Designing a minibinder for a phage gp6-like head-tail connector protein

This site on the phage gp6-like head-tail connector protein asks one small binder to handle two kinds of chemistry. Its helices offer nonpolar side chains interspersed with acidic ones, while the neighboring loops present tyrosine rings, prolines and exposed backbone. A binder has to cover the greasy surfaces without stranding polar groups that would otherwise bond to water.

The target sequence: MELYVTLEEVKKSIPGYVDYGKDDDRLTRLIKAAQSNLEKRLQRPLSDDGCLSDEGKLDEALRTAIIVKVATLYDTTSEISYARPYNTGIVEDLITPFIKFRGGSEV

The starting design, a 77-residue helical minibinder: SAKERILRRLARALREVRRRALREPEEVAREVDRELDEINDEIRRAGLSREDQAELVLESAKFKLEARRILREAARQ

This is the structural model for those sequences.
Amino acid sequence: MELYVTLEEVKKSIPGYVDYGKDDDRLTRLIKAAQSNLEKRLQRPLSDDGCLSDEGKLDEALRTAIIVKVATLYDTTSEISYARPYNTGIVEDLITPFIKFRGGSEV
Amino acid sequence: SAKERILRRLARALREVRRRALREPEEVAREVDRELDEINDEIRRAGLSREDQAELVLESAKFKLEARRILREAARQ
């Protein structure tokens, strides 16, 4: 599976992250899970032309959705907090234009 | 600009979390959730470019995750 985000940019997006070199496999697995979940939500592979910019790079909205998902999963598997986990509803709005339309009541 | 206003609102909210989390963590946690709902609604309404919207969504997520980190630290005290 091709990864569309780097470990470095994911680590920069986890607040308070300290890189002891022990999370690379875990973060890689979370990236793969986030990408698979996004492909299922979009009903299309991330390699589809509609997901890519003119330069062939993944659209920044989809990259952001991956990064937020990974950071959120990392946070919820770490320790208990008084505050609830991040609600991803605004991320749904961000990715909606990329969802492959199947037509509700087509012919 | 609406983007700058939203970023300043996030920064102010985080300063409040840092100031109050040790003393009143449960109230701060509730206020974080209310403030984030309002900020996300503002992001939706602001008419931003898709790139600016994506940036603000990332920053709002980072705010919540940092607030949760601070509140976890407060709970250990």

Every structure and outcome here comes from computation, and no affinity has been measured. Each candidate carries substitutions in the binder and is compared with the parent sequence, the best design up to that point.

1. For the variant with Leu58→Val, Glu66→Val and Leu71→Ile, predicted binding strength shrinks sharply. All three sit on the binder's third helix: Leu58 grazes the target's Ser13, Thr64, Ile67 and Val68, Glu66 rests on its Pro15, and Leu71 on its Tyr82. No reliable complex emerges. Three β-branched residues may strain the helix, but their effects cannot be separated.

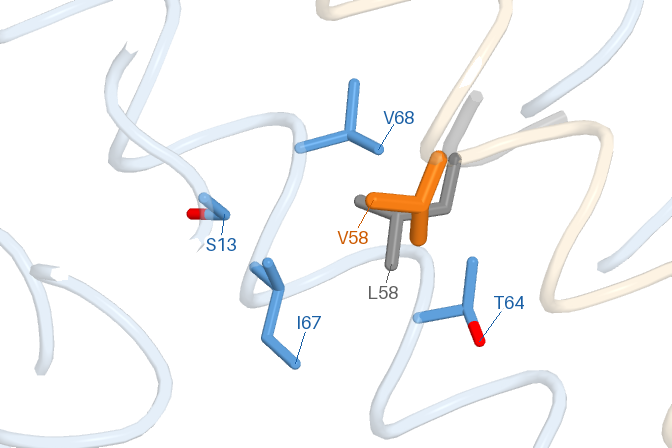
Leu58→Val near the target's Ser13, Thr64, Ile67 and Val68, with the old side chain gray, the new one orange and target residues blue. The close-ups each come from a single predicted structure, whose polar contacts are dashed; the text goes by what most predictions agree on, which may be fewer bonds.

2. Here Ser60→Met, Leu65→Ala and Arg69→Tyr lower predicted binding greatly. In the parent's third helix, Ser60 hydrogen-bonds to the target's Tyr86, Leu65 covers its Pro15, Ala71 and Asp75, and Arg69 touches its Gly16. The new binding arrangement is too uncertain to read. Giving up a hydroxyl and most of a leucine could both be costly.

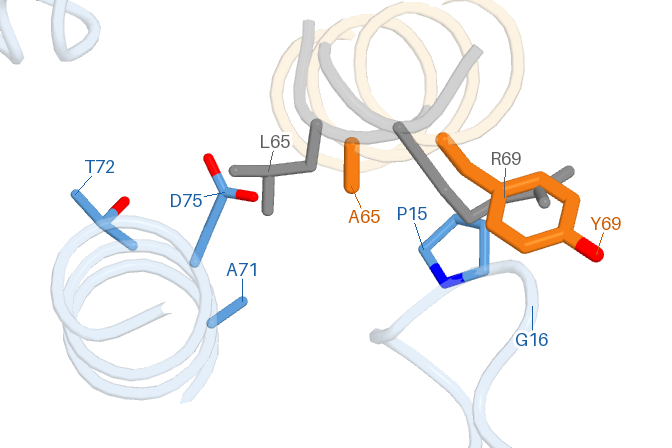
Leu65→Ala and Arg69→Tyr beside the target's Pro15, Gly16, Ala71, Thr72 and Asp75.

3. With Pro25→Leu alone, modelled binding suffers badly. Pro25, at the start of the binder's second helix, lies against the target's Tyr82, and without it the binder finds no dependable placement. Proline stacks well on aromatic rings and suits the beginning of a helix, so leucine may spoil either the contact or the local shape.

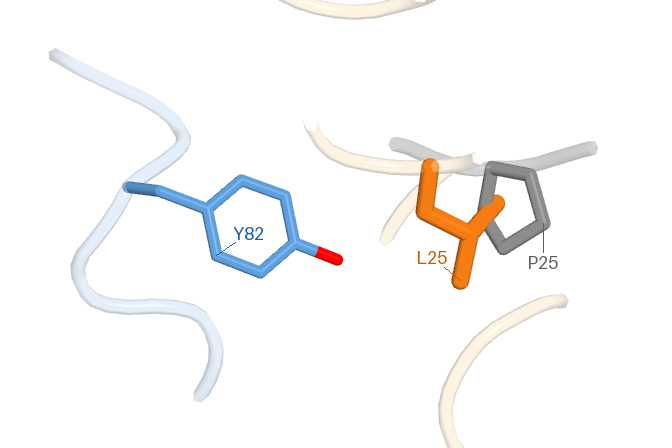
Pro25→Leu beside the target's Tyr82.

4. Should Arg69→Phe be adopted, the target is expected to be held about equally tightly. The binder's arginine touches the target's Gly16, whereas phenylalanine makes no consistent contact. That touch appears to be worth little, and the parent sequence stays as it is.

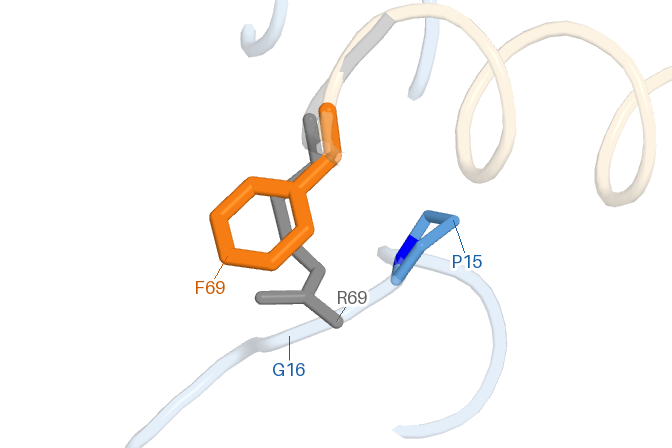
Arg69→Phe near the target's Pro15 and Gly16.

5. If Lys64→Met is introduced, the prediction is essentially no change. On the binder's third helix, Lys64 hydrogen-bonds to the backbone of the target's Arg84 and leans on its Tyr86. Methionine lies against both but cannot donate that bond, and a few contacts elsewhere lapse. Nonpolar packing seems an adequate replacement, though it gives no reason to switch.

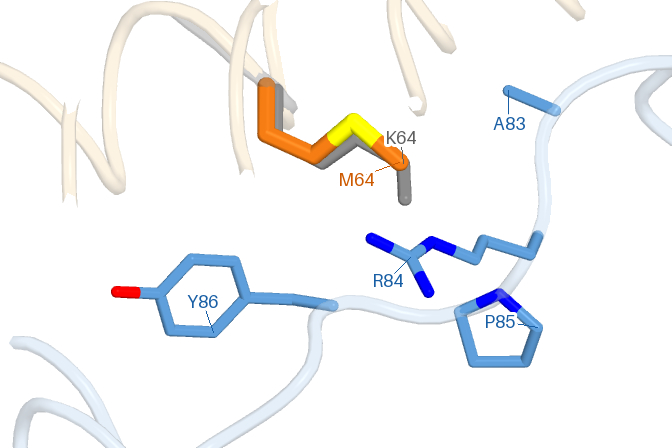
Lys64→Met alongside the target loop from Ala83 to Tyr86.

6. For the candidate combining Asn40→Leu, Glu66→Asp and Arg69→Tyr, computed binding weakens. Position 40, on the second helix, still meets the target's Ile90, while positions 66 and 69 still meet its Pro15 and Gly16. The binder even gains a hydrogen bond from its Val57 backbone to the target's Tyr86. These contacts do not explain the decline.

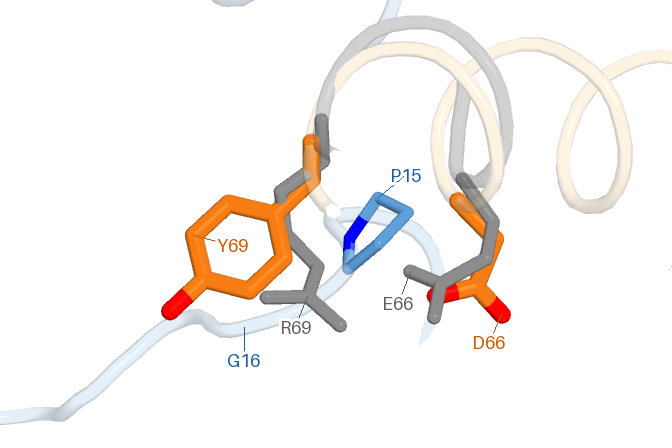
Arg69→Tyr and Glu66→Asp next to the target's Pro15 and Gly16.

7. Here Leu58→Ile, Ser60→Asp and Arg72→Leu reduce predicted binding steeply. Ile58 settles against the target's Thr64 and Ile67, but Asp60 loses serine's hydrogen bond to the target's Tyr86. Arg72, late in the third helix, pairs with the target's Asp75 and lies along its Ile80 and Ser81; leucine only brushes Ile80. The binder's Arg68 also lets go of Asp75, although its Arg69 takes up that charge. This combined disruption may outweigh the added packing.

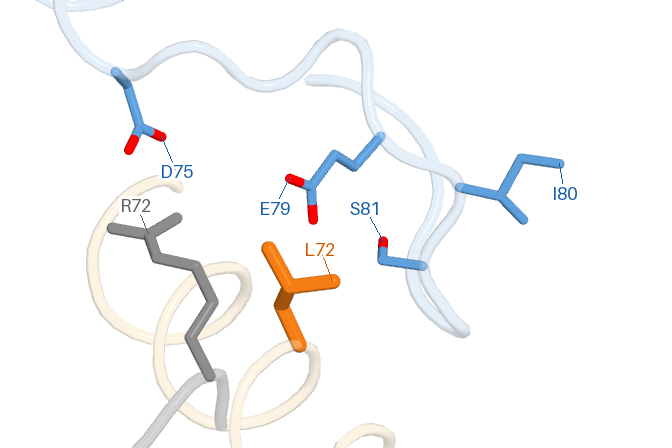
Arg72→Leu near the target's Asp75, Glu79, Ile80 and Ser81.

8. When it comes to Arg72→Ile, predicted binding is largely unaffected. Isoleucine gives up the salt bridge to the target's Asp75 but stays against its Ile80, which the binder's Ala75 now reaches too. This bridge therefore looks dispensable, perhaps because the binder's Arg68 still serves the same aspartate. The parent sequence keeps its arginine.

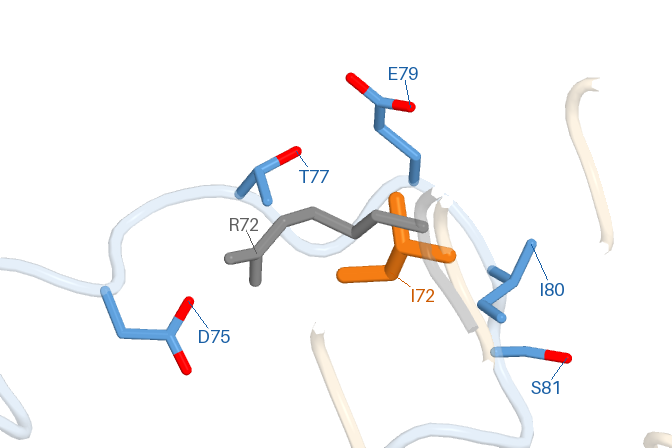
Arg72→Ile near the target's Asp75, Thr77, Glu79, Ile80 and Ser81.

9. Should Ala61→Tyr be adopted, the model has the target held far more weakly. Midway along the third helix, the binder's Ala61 fits against the target's Val68 and Tyr86. Tyrosine extends to the target's Ala71 and Thr72 and adds hydrogen bonds, yet the binder's Arg68 loses its packing against the target's Arg84 and Pro85. The ring probably props the surfaces apart, so more local contact need not mean a better fit.

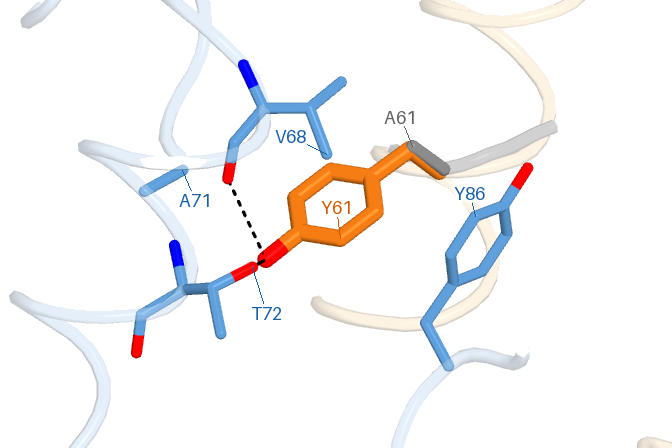
Ala61→Tyr among the target's Val68, Ala71, Thr72 and Tyr86.

10. If Asn40→His, Lys64→Asn and Arg76→Ser are introduced, the computed verdict is improvement. His40 keeps contact with the target's Ile90. Asn64 stays on its Tyr86 but drops the bond to the Arg84 backbone, and Ser76 gives up a salt bridge to its Glu79. Meanwhile the binder's Asp33 and Asp37 engage the target's Arg84 through a hydrogen bond and a salt bridge. Replacing the lysine may make room for that arginine, though no single substitution can take the credit. This candidate becomes the parent sequence.

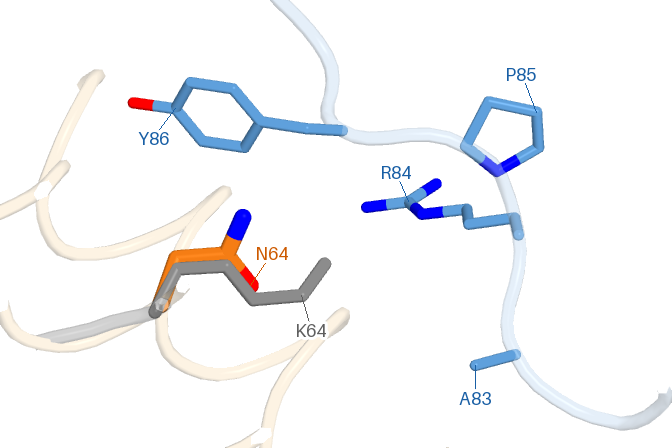
Lys64→Asn alongside the target's Ala83, Arg84, Pro85 and Tyr86.

11. For the Leu58→Ile, Ala61→Val and Ala75→Val variant, expected binding strength falls a long way. Along the third helix, Ile58 sits more closely on the target's Ser13, Thr64 and Ile67, Val61 remains on its Val68, and Val75 meets its Tyr82 more fully. However, the binder's Pro25, Arg44 and Gln53 lose their packing against the target's Tyr82, Ile90 and Leu94, respectively. Extra bulk at position 61 is again a suspect, though it is not isolated here.

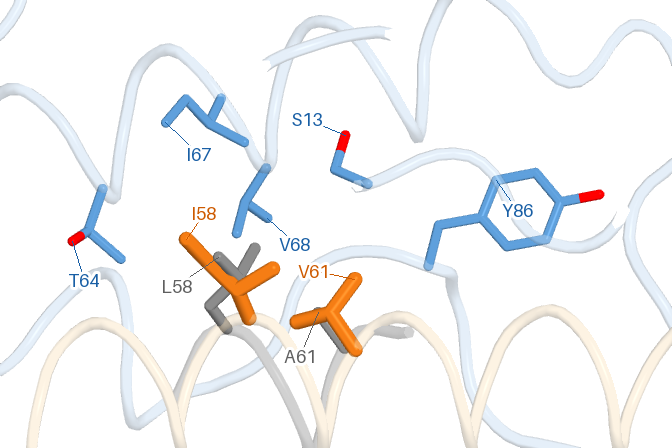
Leu58→Ile and Ala61→Val near the target's Ser13, Thr64, Ile67, Val68 and Tyr86.

12. Here Ala29→Glu, Arg50→Lys and Leu58→Met lower modelled binding. Met58 gains packing against the target's Thr64, Ile67 and Val68. Arg50, at the start of the third helix, pairs with the target's Asp59 and lies on its Phe98, and lysine keeps neither contact. Glu29, on the second helix, stays on the target's Tyr82, but the binder's Pro25 and Glu26 leave it. Losses at either end of the interface could be responsible.

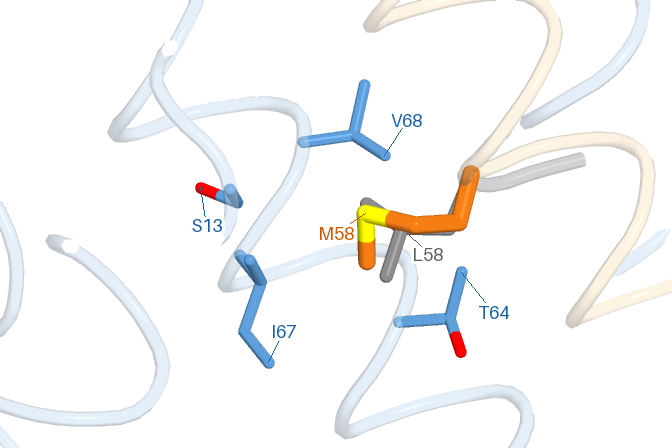
Leu58→Met facing the target's Ser13, Thr64, Ile67 and Val68.

13. With Arg50→Trp, predicted binding suffers. Tryptophan lies against the target's Leu94 and Pro97, abandoning arginine's contacts with its Asp59 and Phe98. Arginine can pair with an acid while resting on an aromatic ring, and the large neutral indole apparently cannot make up for that combination. The preceding lysine variant also lacks both contacts.

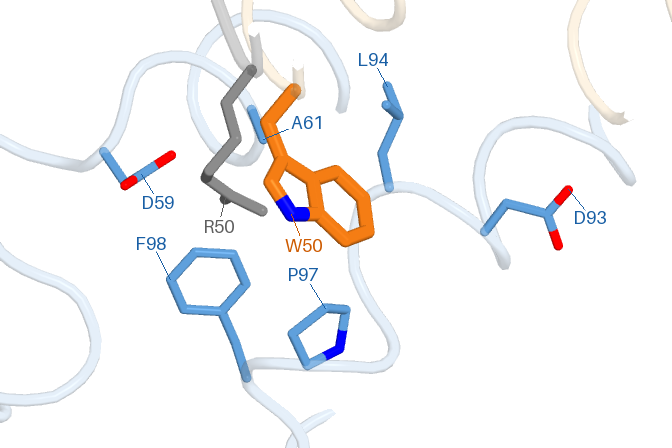
Arg50→Trp near the target's Asp59, Ala61, Asp93, Leu94, Pro97 and Phe98.

14. Should Pro25→Phe, Arg44→Met and Ser60→Arg be adopted, the target is predicted to be held much more weakly. No trustworthy complex results. The substitutions remove the proline on the target's Tyr82 and the second-helix arginine that spans its Ile90 and Asp93. They also put a long side chain at position 60, where serine makes no lasting contact in this parent. Given the Pro25→Leu result, losing the proline might be enough by itself.

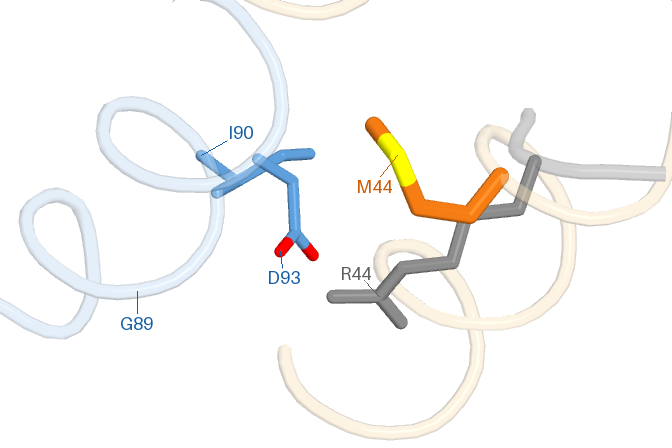
Arg44→Met near the target's Gly89, Ile90 and Asp93.

15. If Leu65→Phe is introduced, the forecast for binding is little change. Phenylalanine keeps leucine's contacts with the target's Pro15, Ala71 and Asp75 and adds its Thr72 and Tyr86. There seems to be room for a ring here, but filling it brings no clear benefit, so the parent sequence retains Leu65.

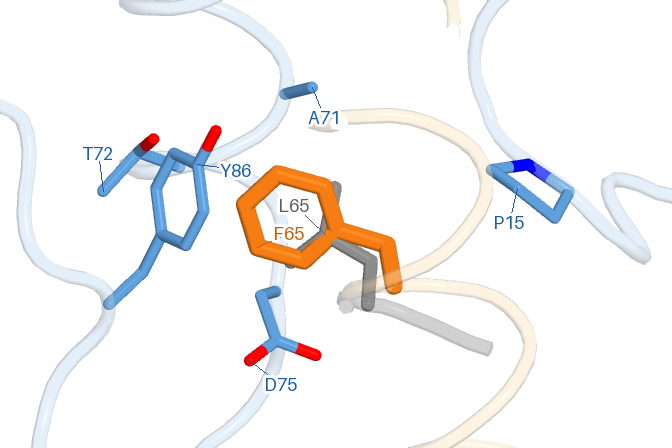
Leu65→Phe among the target's Pro15, Ala71, Thr72, Asp75 and Tyr86.

16. For the candidate with His40→Met, Leu58→Glu and Arg68→Glu, computed binding strength drops severely. Met40 moves from the target's Ile90 to its Tyr86, and Glu58 hydrogen-bonds to its Thr64. Glu68 loses arginine's bond to the target's Arg84 backbone and only skims its Tyr82 and Ala83. The whole binder shifts, taking its Pro25, Glu26 and Ala29 off that tyrosine. Charge reversal at position 68 is a plausible cause, since glutamate cannot donate a hydrogen bond to a backbone carbonyl.

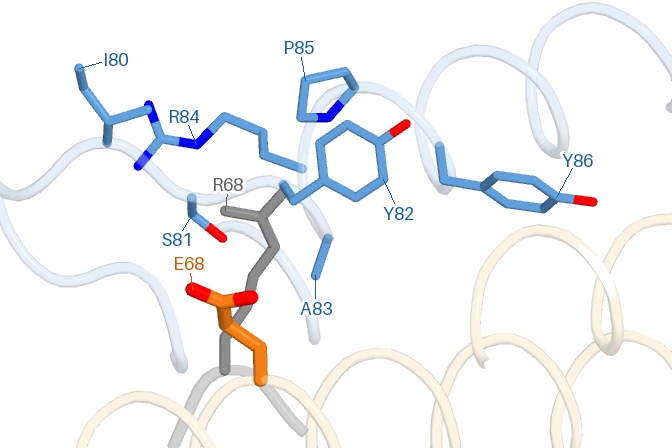
Arg68→Glu beside the target loop from Ile80 to Tyr86.

17. Here Glu66→Ser raises predicted binding. Both side chains touch the target's Pro15, and no other contact changes, so the contacts offer no explanation. A small, neutral, polar residue may be easier to accommodate beside proline than a carboxylate. That would be compatible with the earlier aspartate and valine candidates, though both carry other substitutions. Ser66 joins the parent sequence.

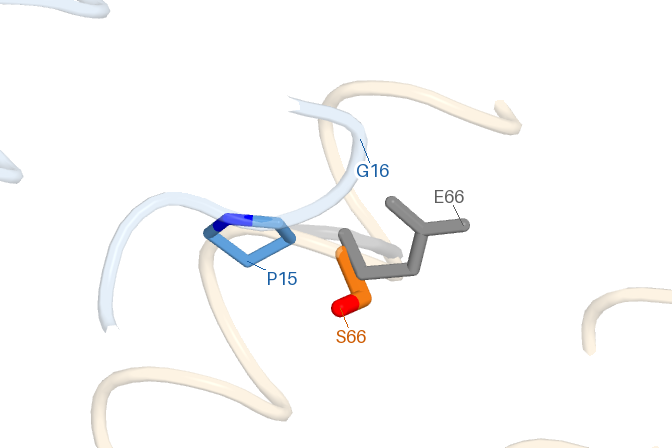
Glu66→Ser next to the target's Pro15 and Gly16.

18. With Gln53→Lys, Glu55→Arg and Ser76→Arg, modelled binding improves. On the third helix, Lys53 keeps glutamine's contact with the target's Leu94, position 55 has no regular partner before or after, and Arg76 restores the salt bridge to the target's Glu79. The binder's Ala29, Asp33 and Arg50 also gain contacts with the target's Ala83, Arg84 backbone and Ala61, respectively. Added positive charge may suit this acid-rich site, although the individual contributions are unknown. All three substitutions are kept.

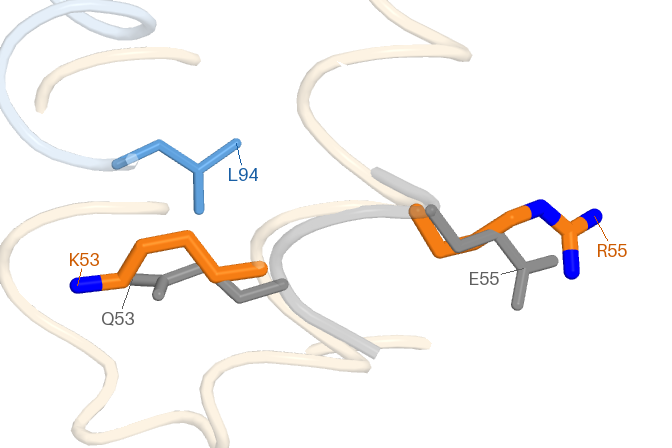
Gln53→Lys and Glu55→Arg, shown with the target's Leu94.

That last candidate is the best overall, with a confidently modelled interface and far better predicted binding than the starting design. It carries Asn40→His, Gln53→Lys, Glu55→Arg, Lys64→Asn and Glu66→Ser, while position 76 is back to its original arginine.

The final sequence: SAKERILRRLARALREVRRRALREPEEVAREVDRELDEIHDEIRRAGLSREDKARLVLESAKFNLSARRILREAARQ

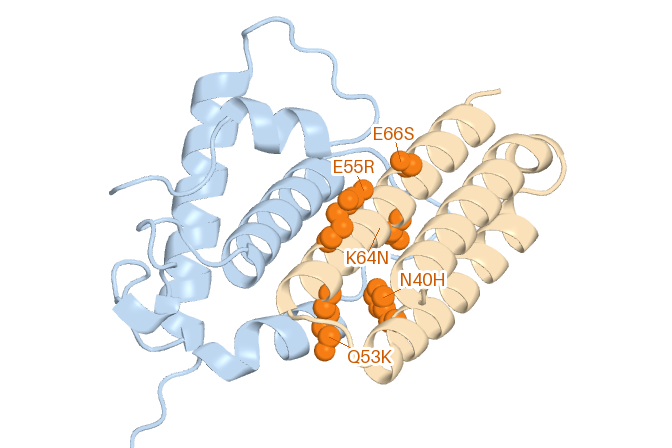
The whole final complex, with the target pale blue, the binder pale orange and side chains that differ from the start as orange spheres.

The predictions favor a binder that closely follows the target loop from Tyr82 to Tyr86. The binder's Pro25, supported by Glu26 and Ala29, covers the target's Tyr82. Its Asp33, Asn64 and Arg68 hydrogen-bond to the loop backbone, while its His40 and Ser60 bond to Tyr86. Next door, the favored arrangement keeps binder position 61 as small as alanine, with Ala54 and Val57 on the target's Leu94 and Ile90 patch. Position 65 takes a sizable hydrophobe, either leucine or phenylalanine, and position 66 does best with a small neutral serine.

Around this center, the models favor arginines facing the target's acids: binder Arg50 to Asp59, Arg44 to Asp93, Arg68 and Arg72 to Asp75, and Arg76 to Glu79. Arg50 has the clearest individual support, whereas Arg72, like the nearby Arg69, can be replaced at little predicted cost.

The clearest things to avoid in the binder are losing Pro25, putting a bulky ring at position 61 and trading Arg50 for tryptophan. Replacing Leu58 or Ser60, or making position 68 acidic, also accompanies poorer predictions, but only in combination with other substitutions. On this target, the predictions favor preserving the fit of the whole interface over adding contacts at any one spot.